# Side-chain swaps in a minibinder against TssJ

A site built mostly from β-strands poses a mixed chemical problem: a binder must satisfy exposed backbone groups, cover nonpolar side chains and accommodate the charges between them. Here the site belongs to TssJ, a type VI secretion system lipoprotein from Sulfuricurvum sp., and the binder has 89 residues. All structures and outcomes are computed predictions, and none has been measured.

Target sequence: MHTYRKIFFQTLLLITVALTINNCADKPKHLELVIKSGKNLNPNKNNVPSPLVLYFYELKDSTQFYKTDFWGLSDEAKKNLDNALISQSKQIIIPSEEQNYKILLDENSNYFGLVGSFRNIEGSPSWRYAKPLEKGYNKAELFIDNSSIKEISNGK

Starting binder: DLEKRLEKQNKFIDMELGDLITSEKRKKALEEAKKKYAEIYKEYPGPNVLNIIQENKKGGVIIQPPIASAEDGKLLPDPIVIPPEEAEQ

Predicted starting complex, target first:
Amino acid sequence: MHTYRKIFFQTLLLITVALTINNCADKPKHLELVIKSGKNLNPNKNNVPSPLVLYFYELKDSTQFYKTDFWGLSDEAKKNLDNALISQSKQIIIPSEEQNYKILLDENSNYFGLVGSFRNIEGSPSWRYAKPLEKGYNKAELFIDNSSIKEISNGK
Amino acid sequence: DLEKRLEKQNKFIDMELGDLITSEKRKKALEEAKKKYAEIYKEYPGPNVLNIIQENKKGGVIIQPPIASAEDGKLLPDPIVIPPEEAEQ
């Protein structure tokens, strides 16, 4: 008699836990992005640091993102990226600053892209950055100074 | 479908800002921001949503609406700003 009630309660408990676990498994894809700007950010022709416009991208794939030139990405992203482009936004950063972004991503986003509108695009190949995305939590730390974007190494 | 996207957005805002926005004045500002965001979603209903939450150095919070310009070329709506915690005045 007691064995059947015990098994019933254990089975009910397992079903309840499974339902709870399934709900927790649906956390949205998101990115915690830390952007640190240097003191010599985006210098003008007199070597004076200046503000930088950053373009943020959500992409299905990175192939066309790397094949498109700066103007095609900044001004005509939909035309040049077409179906690979999920979203585009822009932010402004200033020298010697840290910005912490928490970004809700589309579940179909496979890459996060970043483009800096540096005054000197021709002098540096590092004006763009892309990161592959995983389901749920993603994190990136970037250092942006002079005319380049660099990912900050995590201890190695 | 719109209601599900708004629920997902509001859960994300609450997850990221819940511990940071504690005063009743800032809580009211957050609720008004959610209402404004719901209106923006009606104008930009596409699946491509980029929601950027950032803290500025003064403790304010900026919620960037989704970018409809990537899909249809429209200008982005202005960011929604929640002011920093007021110092005792």

In the starting model, binder strand 1 pairs with a target strand, with backbone hydrogen bonds from Asn51 and Ile53 to target Leu104 and Lys102. Binder helix 1 lays Phe12 against the same stretch, while its Lys8 and Glu16 form salt bridges with target Glu107 and Lys102. Each trial makes swaps in the best binder so far, called the incumbent.

## Trial 1. Lys57Glu

Lys57Glu reverses the charge of a binder loop residue that grazes target Ser96, Glu97 and Glu98. Carrying this swap, the modelled complex appears about as stable as with the incumbent, which stays. Glu57 makes no lasting contact, the pose shifts, and binder Lys8 loses its salt bridge to target Glu107. Neither lysine's contacts seem essential at this stage.

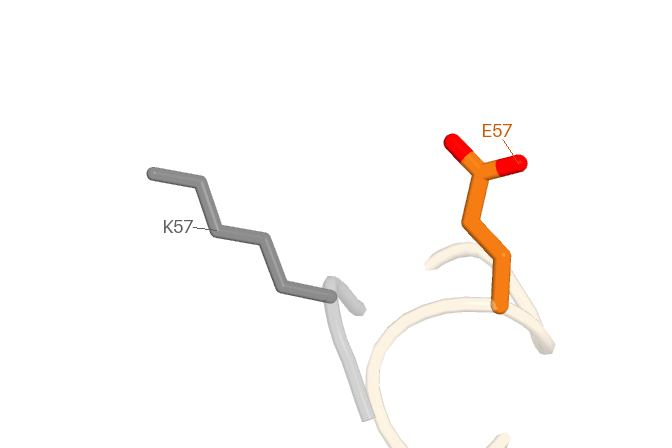
Lys57Glu, with the old binder laid onto the new pose, the old side chain gray and the new one orange; target residues, otherwise blue, are too distant to be drawn. Here and below, any dashes link polar atoms that lie close in one sampled model; some don't hold up in repeat predictions, and the text doesn't count them.

## Trial 2. Asn51Asp

Asn51Asp alters the binder strand residue that rests against target Leu104 and bonds to its backbone. The variant shows poorer predicted binding and is dropped. No reliable pose emerges. Because aspartate is nearly the same shape as asparagine, the likely cost is a negative charge beside a nonpolar side chain.

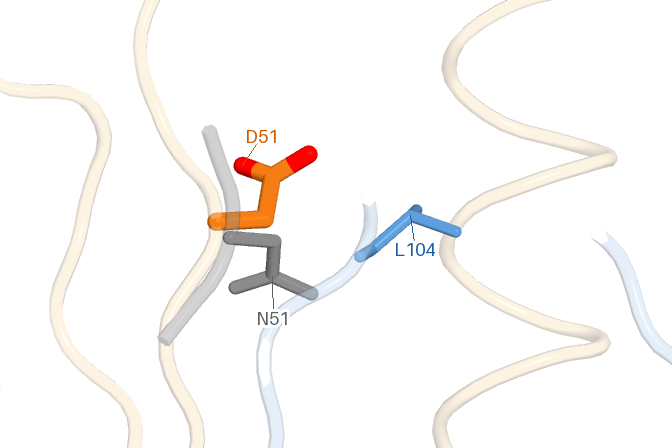
Asn51Asp with target Leu104.

## Trial 3. Asn51His

Asn51His replaces the same amide, next to target Leu104, with an imidazole ring. The prediction flags little or no change in affinity, and the incumbent stays. His51 keeps the backbone hydrogen bond but loses the close packing, suggesting that strand pairing tolerates a larger, mostly neutral side chain.

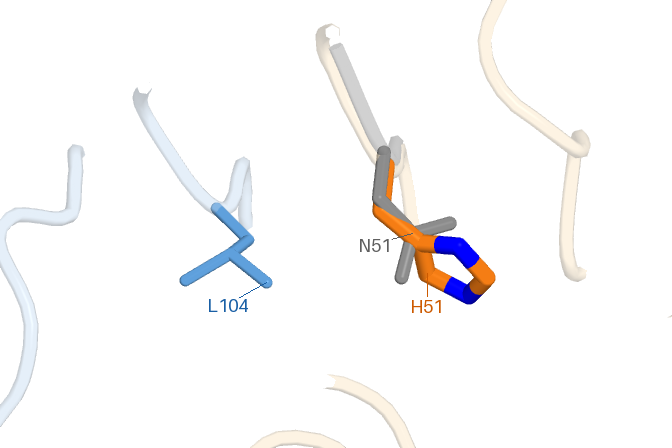
Asn51His with target Leu104.

## Trial 4. Glu16Asp and Ala70Ser

Glu16Asp shortens a binder helix residue that lies along target Lys102 and forms a salt bridge with it, close to the like charge of target Glu32. Ala70Ser alters a loop residue with no persistent contact. Together they are predicted to impair binding and are discarded. The binder's placement becomes uncertain. Aspartate may reach the lysine less well or weaken the helix, but neither swap is tested alone.

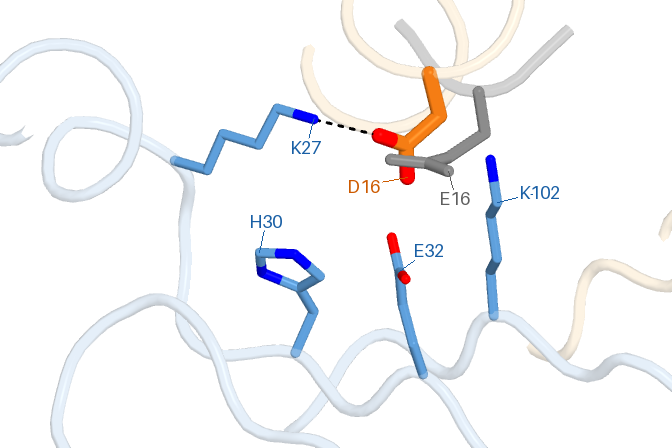
Glu16Asp with target Lys27, His30, Glu32 and Lys102.

## Trial 5. Asn51Gln

Asn51Gln adds a methylene to the binder residue paired with target Leu104. Predicted affinity improves, and this variant becomes the incumbent. Gln51 retains the backbone hydrogen bond, as histidine does, so the contacts do not explain the gain. One possibility is that glutamine adopts a strand conformation more readily than asparagine.

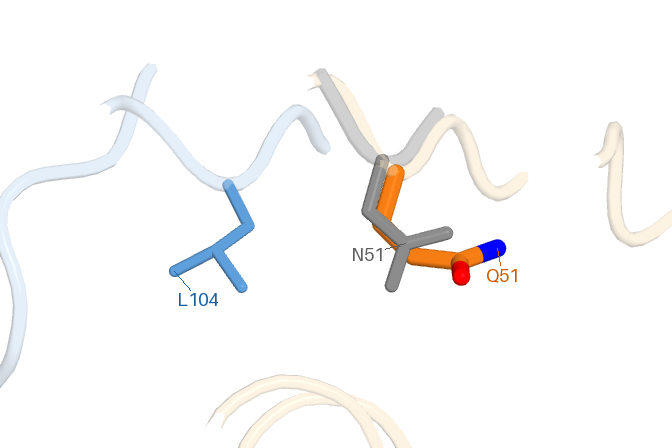
Asn51Gln with target Leu104.

## Trial 6. Gln9Phe, Pro47Leu and Gln51Pro

These swaps replace binder Gln9, which leans on target Leu104; Pro47, which skims target Ile86 and Ser87; and Gln51, which bonds to the Leu104 backbone. Grafting them onto the incumbent loosens its predicted grip, and they are dropped. The model finds no dependable pose. Gln51Pro is a plausible cause, since proline lacks the amide hydrogen used in strand pairing, although its effect is not isolated.

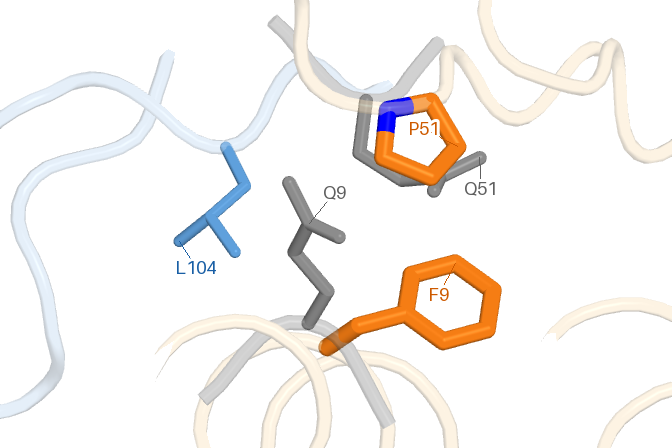
Gln51Pro and Gln9Phe with target Leu104.

## Trial 7. Val49Ile and Glu55Pro

Val49Ile enlarges a binder loop residue that brushes target Glu58, Ser87 and Leu104, while Glu55Pro replaces a backbone partner of target Asn100. With both, the computed complex appears about as stable as before, and the incumbent stays. Ile49 settles against target Glu58, Ser87 and Ile103, whereas Pro55 loses the hydrogen bond and only grazes target Gln99. Added packing may offset lost pairing.

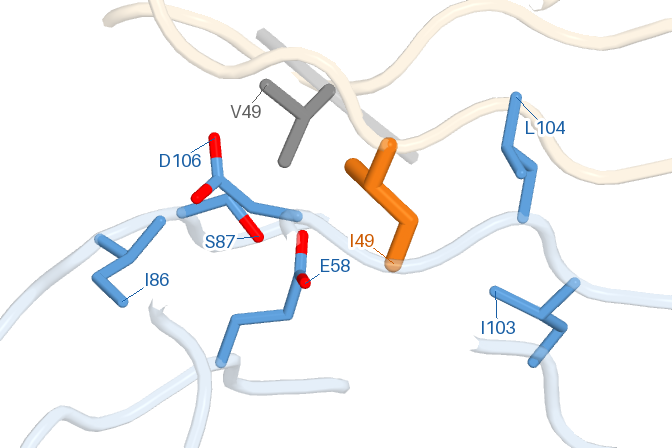
Val49Ile with target Glu58, Ile86, Ser87, Ile103, Leu104 and Asp106.

## Trial 8. Val49Asn, Ile53Gln and Glu55Trp

The swaps alter the binder's loosely engaged Val49, along with Ile53 and Glu55, the backbone partners of target Lys102 and Asn100. The variant shows essentially unchanged predicted binding and is not kept. Asn49 hydrogen-bonds to target Ser87, Gln53 bonds to target Gln99 and meets Tyr101, and Trp55 finds no steady partner. Binder Leu50 also gains contact with target Leu104, and binder Gln54 pairs with the Asn100 backbone, so new interactions seem to compensate for the old.

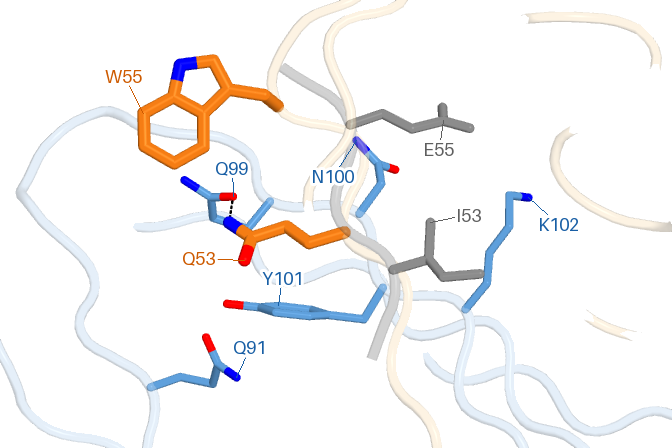
Ile53Gln and Glu55Trp with target Gln91, Gln99, Asn100, Tyr101 and Lys102.

## Trial 9. Leu50Tyr, Ile53Tyr and Ile67Leu

Before these swaps, binder Leu50 lightly touches target Ile103 and Leu104, binder Ile53 pairs with target Lys102, and binder Ile67 skims target Gln88 and Ser89. The prediction flags a large affinity loss, and the set is rejected. No trustworthy pose remains to inspect. The bulky tyrosines may crowd the strand pairing, but the loss cannot be assigned to one swap.

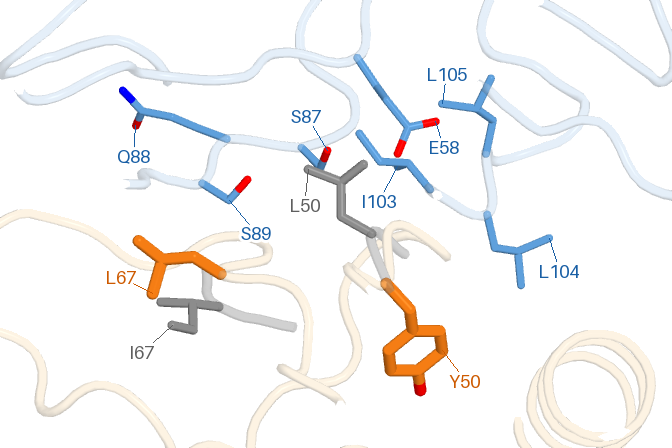
Leu50Tyr and Ile67Leu with target Glu58, Ser87, Gln88, Ser89, Ile103, Leu104 and Leu105.

## Trial 10. Phe12Leu, Leu50Gln and Gln64Ser

Phe12Leu removes the binder ring that covers target His30, Lys102, Ile103 and Leu104. Leu50Gln and Gln64Ser alter light contacts, the former with target Ile103 and Leu104 and the latter with Gln91. The combination is expected to impair binding severely and is dropped. The binder cannot be placed with confidence, possibly because too much nonpolar surface is removed at positions 12 and 50.

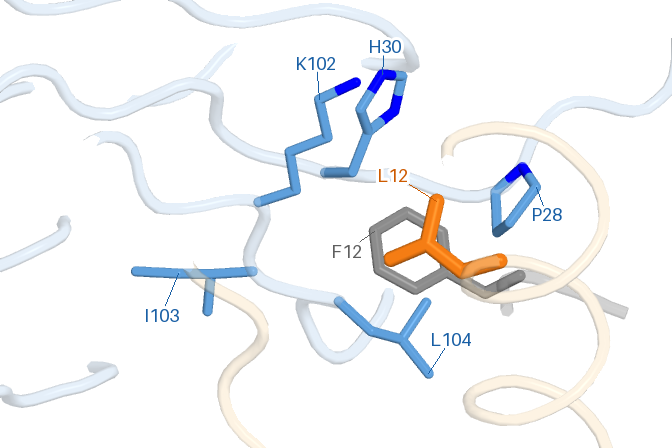
Phe12Leu with target Pro28, His30, Lys102, Ile103 and Leu104.

## Trial 11. Glu43Lys

Glu43Lys reverses a charge in binder helix 2, at a position without sustained target contact. Predicted affinity worsens, so the incumbent stays. Lys43 is equally unengaged, and the contacts offer no explanation. An effect on the binder's own fold or net charge is possible.

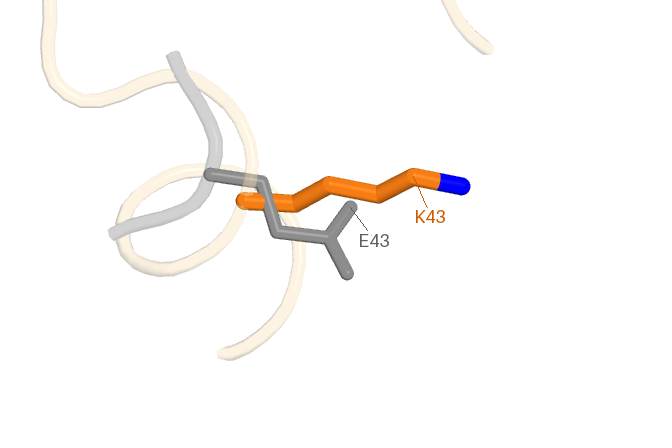
Glu43Lys, with no target residue near enough to be drawn.

## Trial 12. Gln9Phe and Asn56Ser

Gln9Phe puts a ring where the binder's glutamine meets target Leu104, and Asn56Ser shortens a strand residue with no stable contact. Grafting the pair onto the incumbent greatly improves its predicted grip, and both are carried forward. Phe9 rests on Leu104, while Ser56 remains unengaged. The pose shifts: binder Asn48 gains a backbone hydrogen bond with target Gln88, and binder Leu50 nestles against target Phe56 and Ser87. Better nonpolar coverage of Leu104 may favor this seating, although neither swap can be credited alone. The loss in trial 6, which includes Gln9Phe, may therefore stem from its companions there.

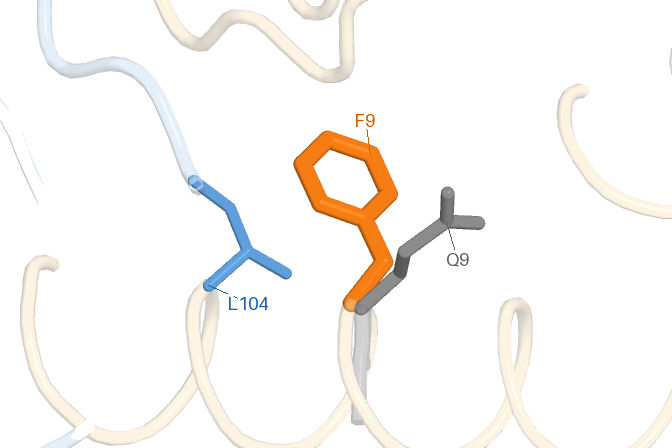
Gln9Phe with target Leu104.

## Trial 13. Gln51Leu and Glu55Asn

Gln51Leu changes a binder residue that now both pairs with and presses against target Leu104. Glu55Asn changes one that bonds to the target Asn100 backbone and forms a salt bridge with Lys102. Carrying both, the modelled complex appears far less stable, and the incumbent stays. In a shifted pose, both new residues make only glancing contacts. Binder Lys8 gains contact with target Pro28, but binder Asn48 loses target Gln88, and binder Leu50 loses target Ser87 and Ser89. Disturbing the strand seems to unseat the adjoining loop.

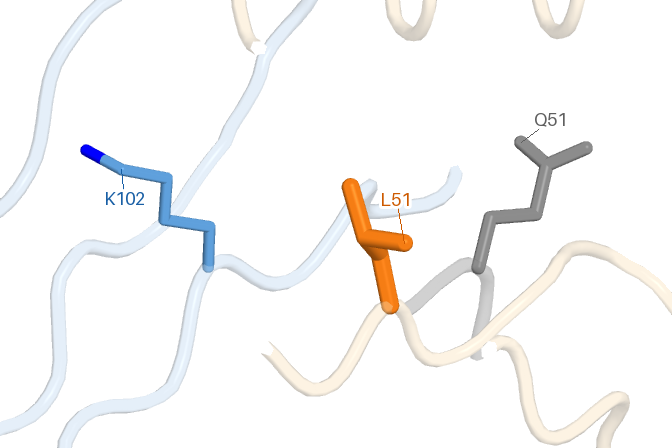
Gln51Leu with target Lys102, the old binder laid onto the new pose.

## Trial 14. Phe9Tyr, Ser69Tyr and Ala70Tyr

Tyrosine replaces binder Phe9, which lies on target Leu104, and the binder's unengaged loop residues Ser69 and Ala70. The variant shows much poorer predicted binding and is discarded. Tyr9 still meets Leu104, and the loop tyrosines find no lasting partner. The pose shifts, breaking the backbone bonds from binder Asn48 and Glu55 to target Gln88 and Asn100 and parting binder Leu50 from target Ser87. Either the added hydroxyl or the loop's bulk could be responsible.

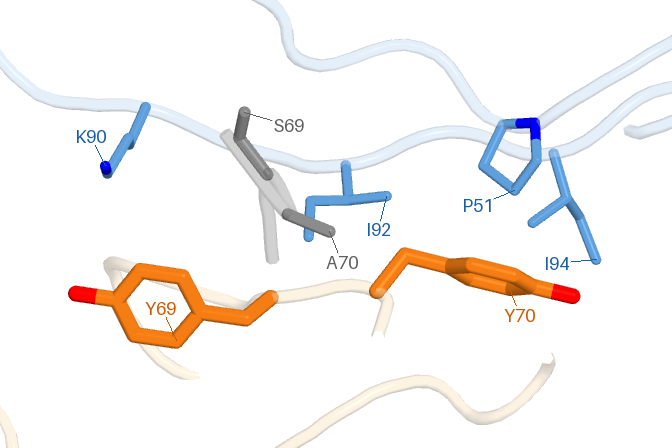
Ala70Tyr and Ser69Tyr with target Pro51, Lys90, Ile92 and Ile94, the old binder laid onto the new pose.

## Trial 15. Leu20Lys, Glu24Pro and Tyr41Phe

These swaps affect Leu20 in binder helix 1 and Glu24 and Tyr41 in helix 2, none of which steadily touches the target. The prediction flags an affinity gain, and the variant becomes the incumbent. Pro24 and Phe41 stay off the interface, while Lys20 approaches target Lys102, a pairing that should be repulsive. The contacts do not account for the gain, which might arise within the binder's fold.

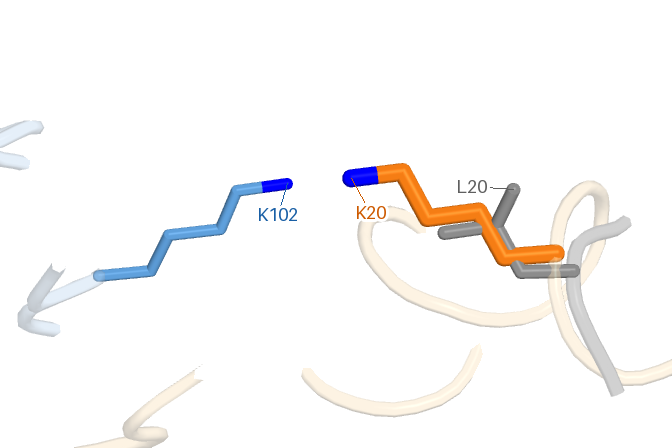
Leu20Lys with target Lys102.

## Trial 16. Phe9Tyr, Phe12Ile and Leu50His

The swaps alter both binder rings over target Leu104, together with binder Leu50. That leucine now sits among target Phe56, Glu58, Ser87, Gln88, Ser89, Ile103 and Phe112, and its backbone bonds to Ser89. The set is predicted to impair binding greatly and is rejected. No credible pose is found. Polar histidine may suit the partly nonpolar pocket badly, and the helix swaps may add to the cost.

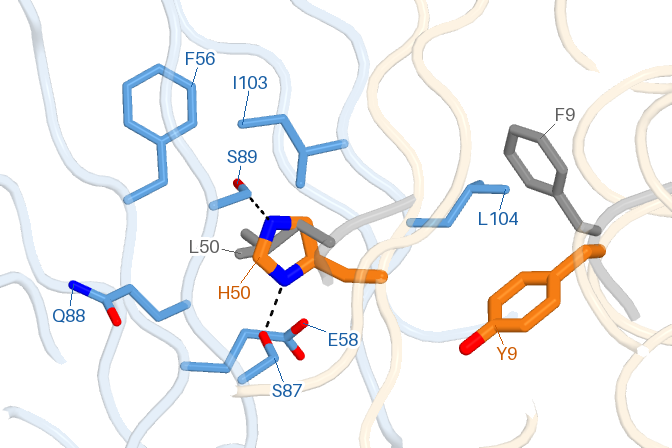
Leu50His and Phe9Tyr with target Phe56, Glu58, Ser87, Gln88, Ser89, Ile103 and Leu104.

## Trial 17. Gln54Lys

Gln54Lys adds a charge where the binder strand hydrogen-bonds to target Gln99 and lies against Tyr101. Computed affinity is roughly maintained, and the incumbent stays. Lys54 loses the hydrogen bond but keeps the tyrosine contact, suggesting that its methylene chain serves about as well against the ring.

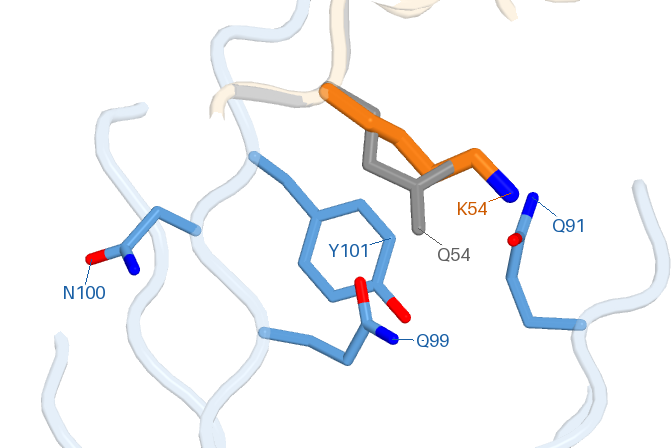
Gln54Lys with target Gln91, Gln99, Asn100 and Tyr101.

## Trial 18. Phe12Leu, Val49Ile and Gln54Leu

These swaps replace binder Phe12, spanning target His30 and Lys102 through Leu104; Val49, skimming target Ser87 through Ser89; and Gln54, engaging target Gln99 and Tyr101. Grafting them onto the incumbent sharply loosens its predicted grip, and they are dropped. Leu12 retains only His30 and Leu104, Ile49 grazes Ser87, and Leu54 touches its former partners without the hydrogen bond. Binder Lys11 gains target Asp26 and Pro28, and binder Glu16 no longer lies near target Glu32, but binder Leu50 loses its Gln88 contact and Ser89 bond. Reduced coverage at position 12 is a plausible, unisolated cause.

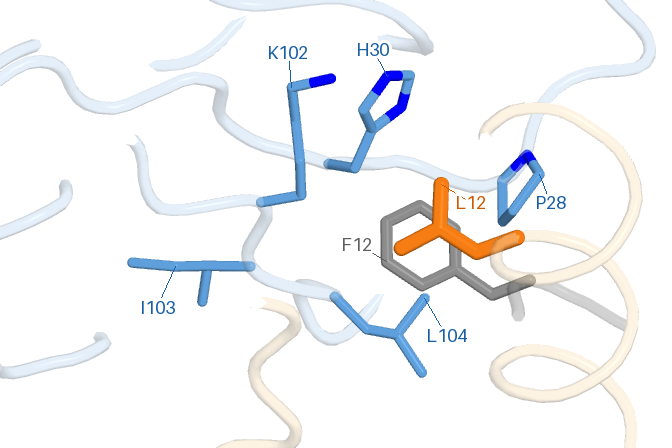
Phe12Leu with target Pro28, His30, Lys102, Ile103 and Leu104.

## The final design and what the predictions favor

The best design is that of trial 15, which is predicted to bind far better than the start. It carries Gln9Phe, Leu20Lys, Glu24Pro, Tyr41Phe, Asn51Gln and Asn56Ser.

Final binder: DLEKRLEKFNKFIDMELGDKITSPKRKKALEEAKKKYAEIFKEYPGPNVLQIIQESKKGGVIIQPPIASAEDGKLLPDPIVIPPEEAEQ

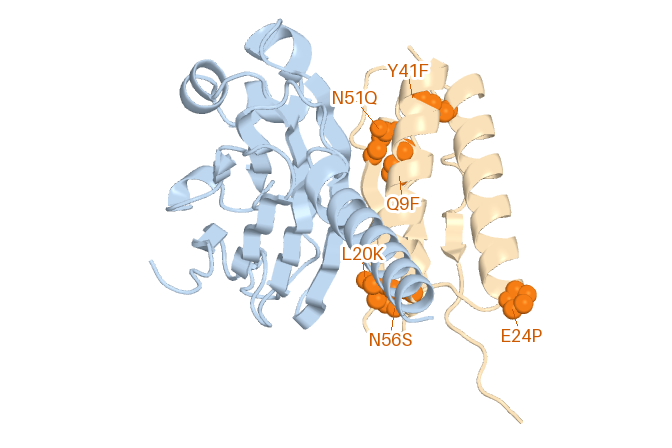
The final complex, with the target pale blue, the binder pale orange and side chains that differ from the start as orange spheres.

The predictions favor a binder strand whose positions 51, 53 and 55 pair with the backbone of target Leu104, Lys102 and Asn100. Glutamine is the best residue tried at 51. Beside it, binder Leu50 and Ile52 supply aliphatic side chains to the surface around target Phe56 and Ile103, while binder Asn48 secures the loop to the backbone of target Gln88. Binder position 54 accepts glutamine or lysine against target Tyr101.

On the binder helix, the favored arrangement has phenylalanines at 9 and 12 covering target Leu104 and its neighbors. Complementary charges surround this core: binder Glu16 and Glu55 meet target Lys102, and binder Lys8 and Lys57 meet target Glu107 and Glu98.

The predictions disfavor aspartate at binder position 51 and lysine at 43, although the latter lies off the interface. On the weaker evidence of combined swaps, they also argue against proline or leucine at 51, tyrosine at 9, shortening Glu16, and replacing Phe12 or Leu50.